# Fitting a nanobody to a response regulator

How does a binder grip a surface that is oily in one spot and charged in the next? This site on a response regulator from Cystobacterineae mixes leucine, valine and alanine with aspartates and arginines. A binder must cover the nonpolar patches without stranding charges away from water or a partner.

Target sequence: MARASWPCAEPERRSEAVAPRRILLVEDNVDILEAMRELLEEMGHLVEVSSDGVEGANRLLELRPDVALVDIGLPGIDGYEVARRVRSAPGGDDFYLIALTGYGGSETKAKVLAAGFDVHMVKPLSLSDLPRLVEQSRPAR

Starting nanobody (VHH): QVQLVESGGGLVQAGGSLRLSCAASGFTDTINRAAWYRQAPGKEREWVAAIVTVGGITKYADSVKGRFTISRDNAKNTVYLQMNSLKPEDTAVYYCYVTLWGRYWGQGTQVTVSA

Predicted starting complex, target first:
Amino acid sequence: MARASWPCAEPERRSEAVAPRRILLVEDNVDILEAMRELLEEMGHLVEVSSDGVEGANRLLELRPDVALVDIGLPGIDGYEVARRVRSAPGGDDFYLIALTGYGGSETKAKVLAAGFDVHMVKPLSLSDLPRLVEQSRPAR
Amino acid sequence: QVQLVESGGGLVQAGGSLRLSCAASGFTDTINRAAWYRQAPGKEREWVAAIVTVGGITKYADSVKGRFTISRDNAKNTVYLQMNSLKPEDTAVYYCYVTLWGRYWGQGTQVTVSA
């Protein structure tokens, strides 16, 4: 059983450049999972992966990523239940959760948001959209 | 470009009330989720309350439950935080947080509660 943990990284100084994000990707399709991991890592991010919903929910709570991308169609529990579990846990409202679906539409978006996701993304993903989605604006301190 | 403008902060005596507003502009879609965070001097930013647009589901931090109410006006893309029975420990800069396509933070509004 592989041990799930972020690399032991020092906090990086934030500058005008985009700082690496810690990303959890929950996706059961191996080809999609590896393609997305490679893309996100090429962008300079730290990526952890999970291929089922139960592990995904547990690792989300353990790792506390800067952003989680969660496919809805997962084995075990589905992505809706992943979001519900995470949002119900202590500190669960601090997560940035992006749902991945094969289909868009107002009914699907409504179910995604009601489950606790912040953003609904329809696959296949656009290379131009990923930087904006995984980055965040910050208030002036 | 998305912009968030907080208002409604100020100085108030303990036991008093304030209503914070956060007007979101620069987009055509409705807000997906909204939240308020706060940061007291020398402390980390902490989550206070959240609302999900679909169904109007609200959640609150234990420290404010029963005293604060988060709400929104879909037509205006505005988020509110009604703060009642204010305590000196509620003193902080309050930040609006919203998501739609991406996530966005306001610049913050100061709330000061005097004893």

Numbering runs sequentially along each chain, with no antibody scheme. All structures and binding changes here are computed, and none has been confirmed by measurement. Each variant is built from, and compared with, the best design so far, called the incumbent. Mutations are always in the binder, whose three binding loops are CDR1, CDR2 and CDR3.

## CDR1 and CDR3 across the site

In CDR1, Asn32 rests on target Leu113 and hydrogen-bonds to the Asp118 backbone. In CDR3, Leu100 grazes target Asp118 and Val119. What happens to predicted affinity with tyrosine in place of Asn32 and asparagine in place of Leu100?

Result: It falls sharply. No reliable pose emerges, and this variant cannot separate the two mutations.

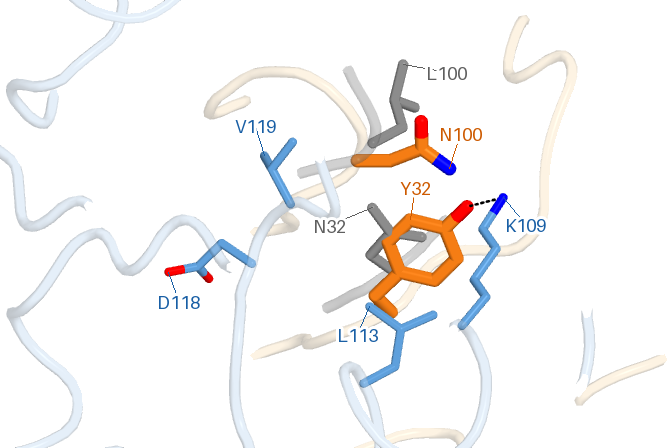
Tyrosine at 32 and asparagine at 100 near target Leu113, Asp118 and Val119, with old side chains gray, new ones orange and target residues blue. Only one of the repeated predictions is pictured each time, with dashes for its possible hydrogen bonds; the text goes by what most predictions agree on, which may be fewer bonds.

CDR3's Trp101 lies against target Val119, Met121, Asp129, Arg132 and Leu133, while Tyr104 brushes Arg132 and Ser137. Do threonine in place of Trp101 and histidine in place of Tyr104 improve predicted binding?

Result: No, it is much worse. With no dependable model of the complex, the cause stays open.

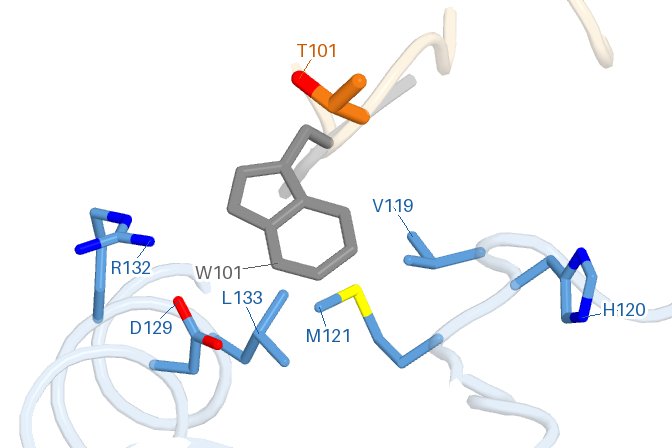
Threonine in place of Trp101, near target Val119, Met121 and Leu133.

Arg103, also in CDR3, packs against target Tyr96 and Gln136 and hydrogen-bonds to Gln136 and the Asp66 backbone. Should we worry about histidine in place of Arg103?

Result: Yes, binding is predicted to worsen greatly, and the pose becomes uncertain. A short, rigid ring may fit poorly where a longer, flexible side chain can adapt.

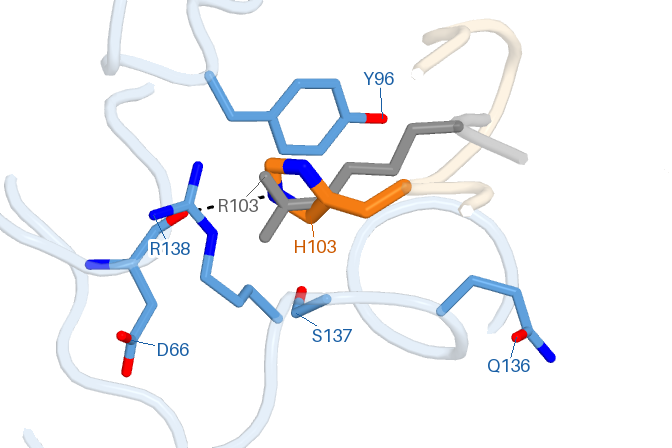
Histidine in place of Arg103, near target Asp66, Tyr96 and Gln136.

Asn32 meets target Leu113 and Asp118, and CDR3's Gly102 skims Tyr96, Val119 and Leu133. Would a colleague be right to expect weaker binding with lysine in place of Asn32 and arginine in place of Gly102?

Result: Yes, far weaker in the prediction, with no convincing pose. Either long, positive side chain might crowd a spot that held a small one.

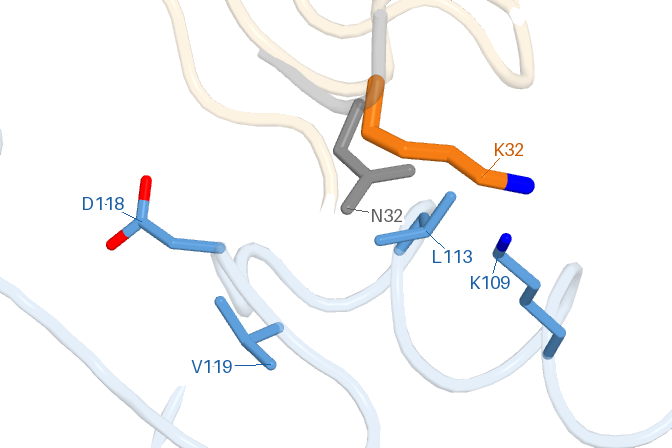
Lysine in place of Asn32, overlaid on the earlier pose near target Lys109, Leu113 and Asp118.

## CDR2 and the face around Leu113

CDR2's Val52 sits against Leu113, on a target helix, while Leu100 only skirts Asp118 and Val119. Is predicted binding preserved, improved or reduced with glycine in place of Val52 and tyrosine in place of Leu100?

Result: Greatly reduced, with no trustworthy pose. Glycine has no side chain to cover Leu113, though the tyrosine could also be responsible.

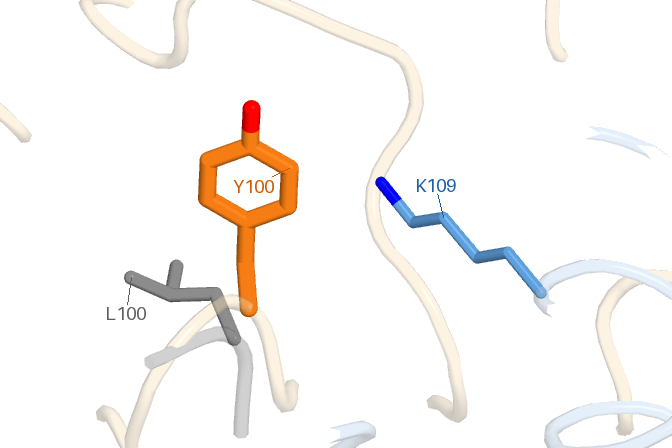
Tyrosine in place of Leu100, shown with target Lys109.

Asn32 combines packing on target Leu113 with a hydrogen bond to the Asp118 backbone. What does tyrosine in place of Asn32, alone, do to computed affinity?

Result: It lowers it steeply and leaves the pose unresolved. This mutation alone could account for the first variant's decline, probably because a bulky ring cannot reproduce the small amide's hydrogen bond.

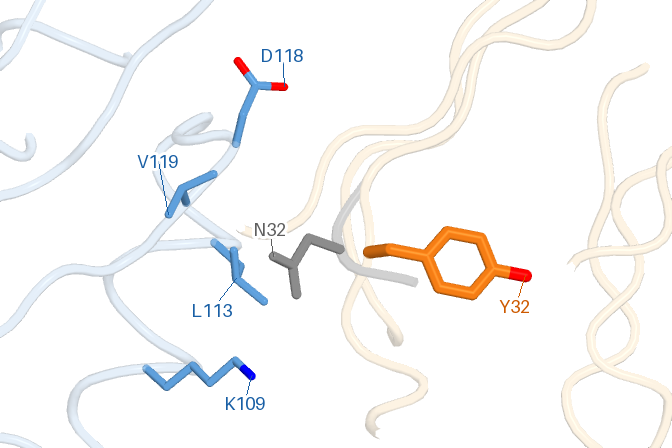
Tyrosine in place of Asn32, overlaid on the earlier pose near target Leu113 and Asp118.

Val52 touches target Leu113, and Leu100 lies at the margin of Asp118 and Val119. What happens to predicted affinity with leucine in place of Val52 and isoleucine in place of Leu100?

Result: It drops heavily, and no clear pose forms. Both mutations stay nonpolar, which suggests that shape matters at one position or both.

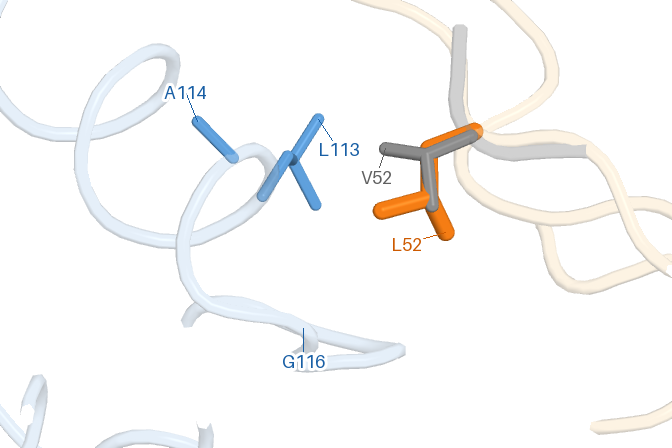
Leucine in place of Val52, overlaid on the earlier pose near target Leu113 and Ala114.

CDR2's Ile57 grazes target Ala114, and Tyr97, at the base of CDR3, brushes Tyr96 and Asp118. Do leucine in place of Ile57 and proline in place of Tyr97 help predicted binding?

Result: No, it is far worse, without a reliable pose. Such light contacts explain little, but proline lacks a backbone NH and may disturb the strand leading into CDR3.

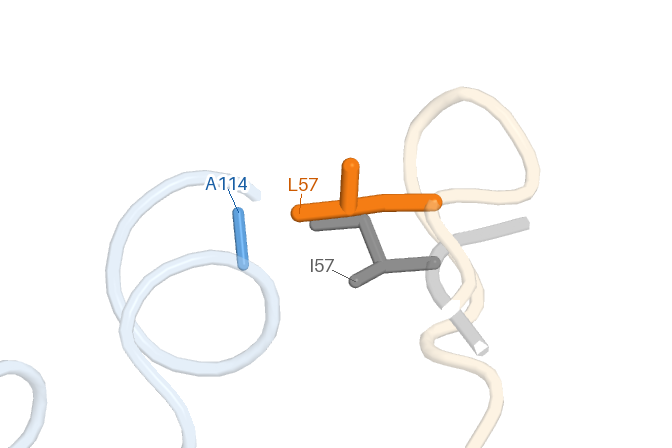
Leucine in place of Ile57, beside target Ala114.

## The aspartates and the CDR3 edge

CDR1's Arg33 forms salt bridges with target Asp93 and Asp118, despite the nearby positive Arg87. Arg103 reaches target Asp66, Tyr96 and Gln136. Are glutamate in place of Arg33 and leucine in place of Arg103 cause for concern?

Result: Yes, predicted binding is much weaker and the pose indeterminate. Glutamate would plausibly repel both aspartates, although leucine also gives up side-chain hydrogen bonding.

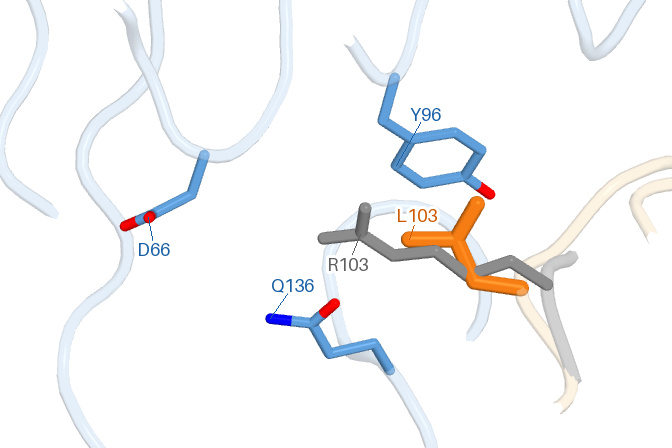
Leucine in place of Arg103, overlaid on the earlier pose near target Asp66, Tyr96 and Gln136.

CDR1's Ile31 makes no steady target contact, whereas Trp101 covers the patch around target Met121 and Leu133. Is a colleague right to expect poorer binding with phenylalanine in place of Ile31 and glutamine in place of Trp101?

Result: No, predicted binding is stronger, and this variant becomes the incumbent. Phe31 also makes no steady contact. Gln101 gives up the packing, but its backbone hydrogen-bonds to target Arg132, and Arg103's backbone now bonds to Tyr96. CDR3 may settle better without the large ring, though neither mutation is isolated.

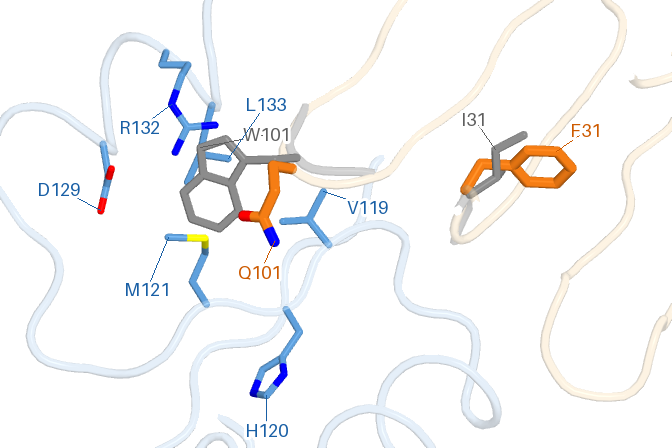
Glutamine at 101 and phenylalanine at 31, shown with target Met121, Arg132 and Leu133.

Leu100 still grazes target Asp118 and Val119. Arg103 now packs against Tyr96 and Gln136, bonds to both through its backbone, and sits near the target's positive Arg21. Is predicted binding preserved, improved or reduced with aspartate in place of Leu100 and glutamine in place of Arg103?

Result: Improved, so both mutations carry forward. Asp100 remains peripheral, Gln103 keeps the Tyr96 packing, and binder Tyr104 now leans on Gln136, although Arg33 loses its bridge to Asp93. Relief of repulsion from Arg21 may contribute, but the pair cannot be separated.

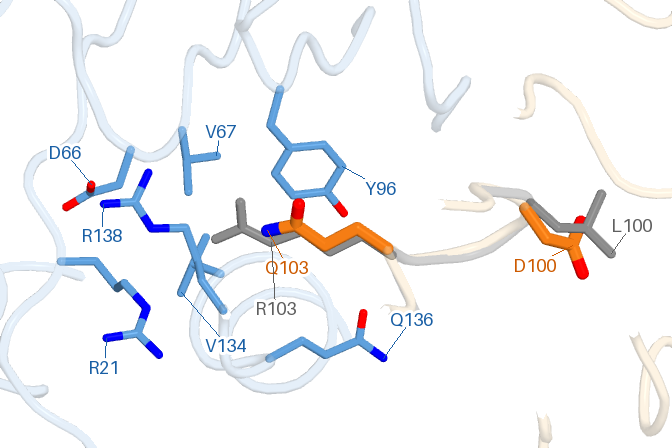
Glutamine at 103 and aspartate at 100, shown with target Arg21, Tyr96 and Gln136.

Arg33 still packs against and pairs with target Asp118, while Gly102 skims Tyr96, Val119 and Gln136. What do glutamate in place of Arg33 and isoleucine in place of Gly102 do to computed affinity?

Result: They lower it drastically, leaving no credible pose. Charge reversal is again a suspect, as is crowding at 102.

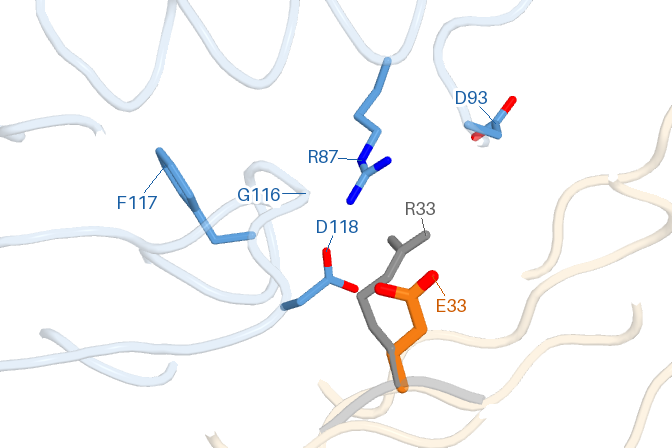
Glutamate in place of Arg33, overlaid on the earlier pose near target Arg87, Asp93 and Asp118.

Arg33's salt bridge to target Asp118 comes with a like-charged neighbor, Arg87. What happens to predicted affinity with just tyrosine in place of Arg33?

Result: It falls a long way, and the pose is uncertain. Even a neutral replacement is costly, suggesting that the salt bridge outweighs any repulsion from Arg87.

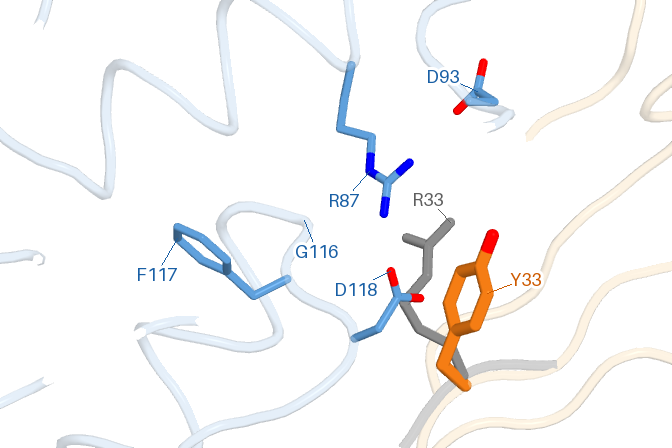
Tyrosine in place of Arg33, overlaid on the earlier pose near target Arg87, Asp93 and Asp118.

Asp100 makes only glancing contact with target Asp118 and Val119. Does glycine in place of Asp100 improve predicted binding?

Result: Yes, and this is the new incumbent. Gly100 also touches little, but contacts shift elsewhere. Binder Arg33 regains its Asp93 bridge, Tyr37 bonds to the Asp93 backbone, and Ile57 settles on Ala114. Lost are Arg33's packing on Asp118, Thr99's bond to the Asp118 backbone and Gln101's bond to Arg132. Removing a negative charge near Asp118, or freeing the loop, may let the binder seat better.

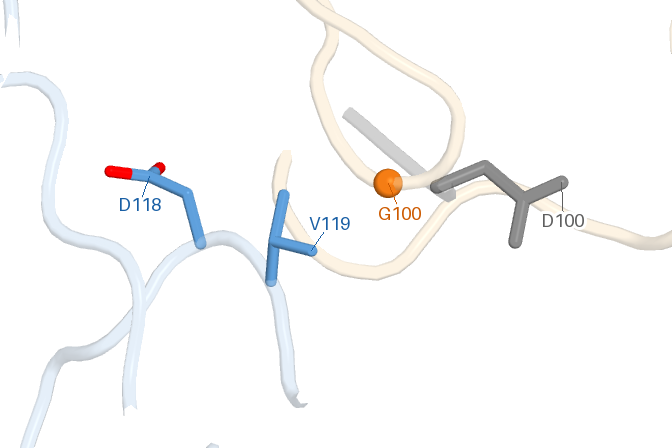
Glycine in place of Asp100, beside target Asp118 and Val119.

## CDR3 around Tyr96 and Asp118

Gln101 now only brushes target Gln136, and Gln103 rests on Tyr96 and Ser137. Should we worry about leucine in place of Gln101 and arginine in place of Gln103?

Result: No, predicted binding is about the same, and the incumbent stays. Leu101 packs against target Arg132 and Leu133, Arg103 reaches Asp66 and Gln136, and the binder's backbone gains bonds to Tyr96, Arg132 and Ser137. Arg103's renewed proximity to Arg21 may offset these gains.

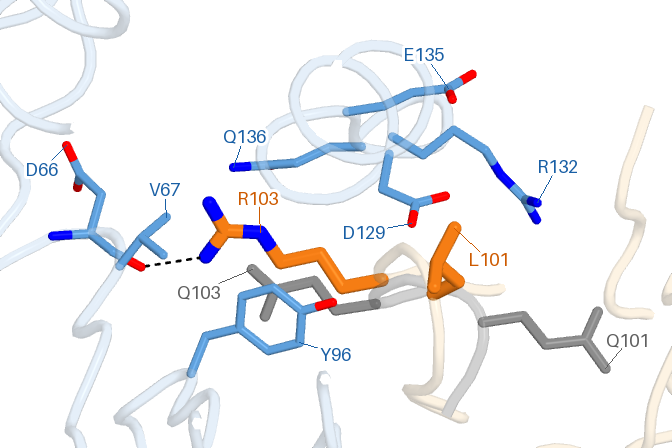
Arginine at 103 and leucine at 101, shown with target Asp66, Tyr96, Arg132 and Gln136.

Asn32 retains its hold on target Leu113 and the Asp118 backbone, and Gln103 lies against Tyr96 and Ser137. Is a colleague right to expect weaker binding with tyrosine in place of Asn32 and arginine in place of Gln103?

Result: Yes, predicted binding is weaker. Tyr32 packs against target Lys109, Leu113 and Asp118 but loses the hydrogen bond, while Arg103 adds Gln136 contact and Gly100 gains a backbone bond to Asp118. Binder Val54 and Ile57 leave Ala110 and Ala114, and Tyr37 releases the Asp93 backbone. Given its earlier showing, tyrosine is the likelier cause, perhaps by wedging CDR2 away from the helix.

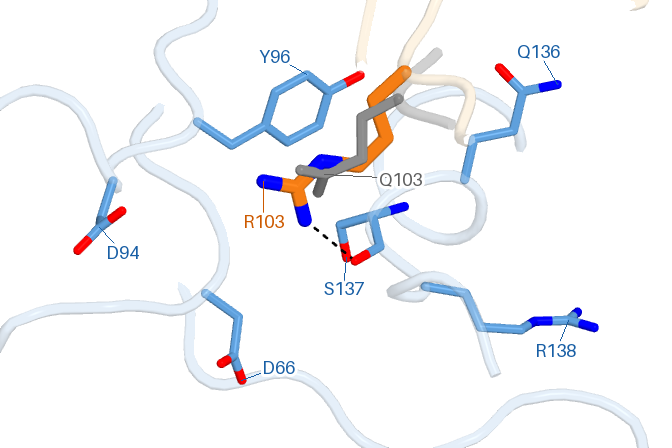
Arginine in place of Gln103, near target Tyr96, Gln136 and Ser137.

Arg33 bridges target Asp93 and Asp118, while CDR3's Thr99 packs against Tyr96 and Asp118 and hydrogen-bonds to the latter. Is predicted binding preserved, improved or reduced with lysine in place of Arg33 and asparagine in place of Thr99?

Result: Severely reduced, with no dependable pose. Lysine keeps the charge but may not span both aspartates as arginine's broad tip does. The mutation at 99 could equally be responsible.

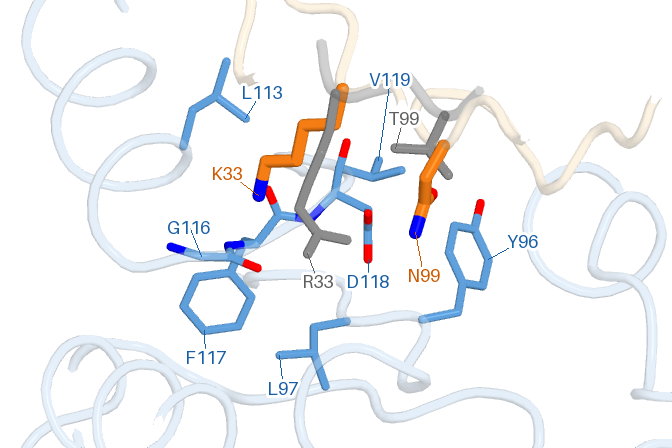
Lysine at 33 and asparagine at 99, overlaid on the earlier pose near target Tyr96 and Asp118.

Gln101 has only its light touch on target Gln136. What does lysine in place of Gln101 do to computed affinity?

Result: Nothing meaningful, so the incumbent stays. Lys101 packs against target Leu133, binder Tyr104 leans on Gln136, and the backbones of Gly100 and Gly102 bond to Tyr96. These extra contacts bring no clear gain, suggesting some tolerance at 101.

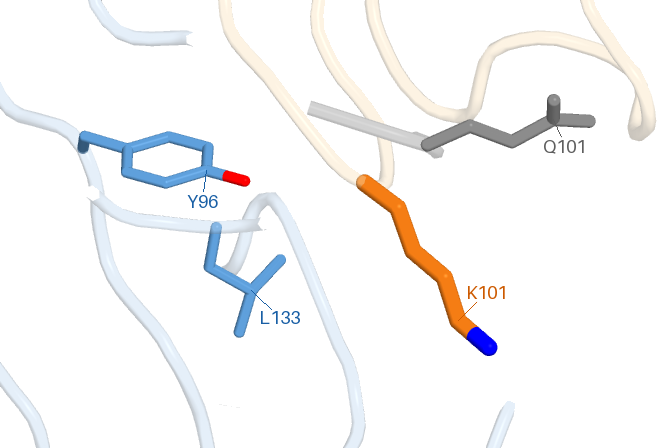
Lysine in place of Gln101, shown with target Tyr96 and Leu133.

## The whole interface

The best design carries phenylalanine in place of Ile31, glycine in place of Leu100, and glutamine in place of both Trp101 and Arg103. It is predicted to bind far better than the start, with moderate confidence in the modelled interface.

Final sequence: QVQLVESGGGLVQAGGSLRLSCAASGFTDTFNRAAWYRQAPGKEREWVAAIVTVGGITKYADSVKGRFTISRDNAKNTVYLQMNSLKPEDTAVYYCYVTGQGQYWGQGTQVTVSA

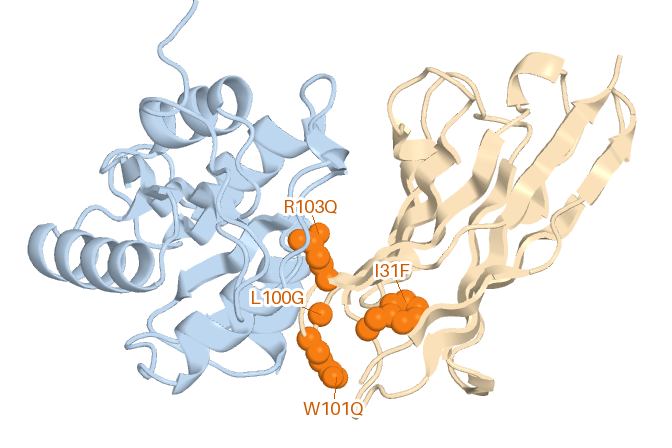
The final complex, with the target pale blue, the binder pale orange and side chains that differ from the start as orange spheres.

The predictions favor a binder that answers the target's aspartates. Binder Arg33 bridges Asp93 and Asp118, and Asn32 supplies a compact amide for the Asp118 backbone. These two have the clearest support from single mutations. Binder Lys59 and Trp47 also engage Asp93, Tyr37 bonds to Asp93 and Asp94, and Thr99 bonds to Asp118. On the helix, the models place branched nonpolar side chains, Val52, Val54 and Ile57, over target Ala110, Leu113 and Ala114.

In CDR3, the predictions favor glycine over aspartate at 100 and a long, flexible polar side chain at 103, against target Tyr96. Position 101 accepts glutamine or lysine and does not need tryptophan. They argue against tyrosine at 32, replacing Arg33, and histidine at 103. Changes at 52, bulk at 102 and proline at 97 also look risky, though each appears only alongside another mutation.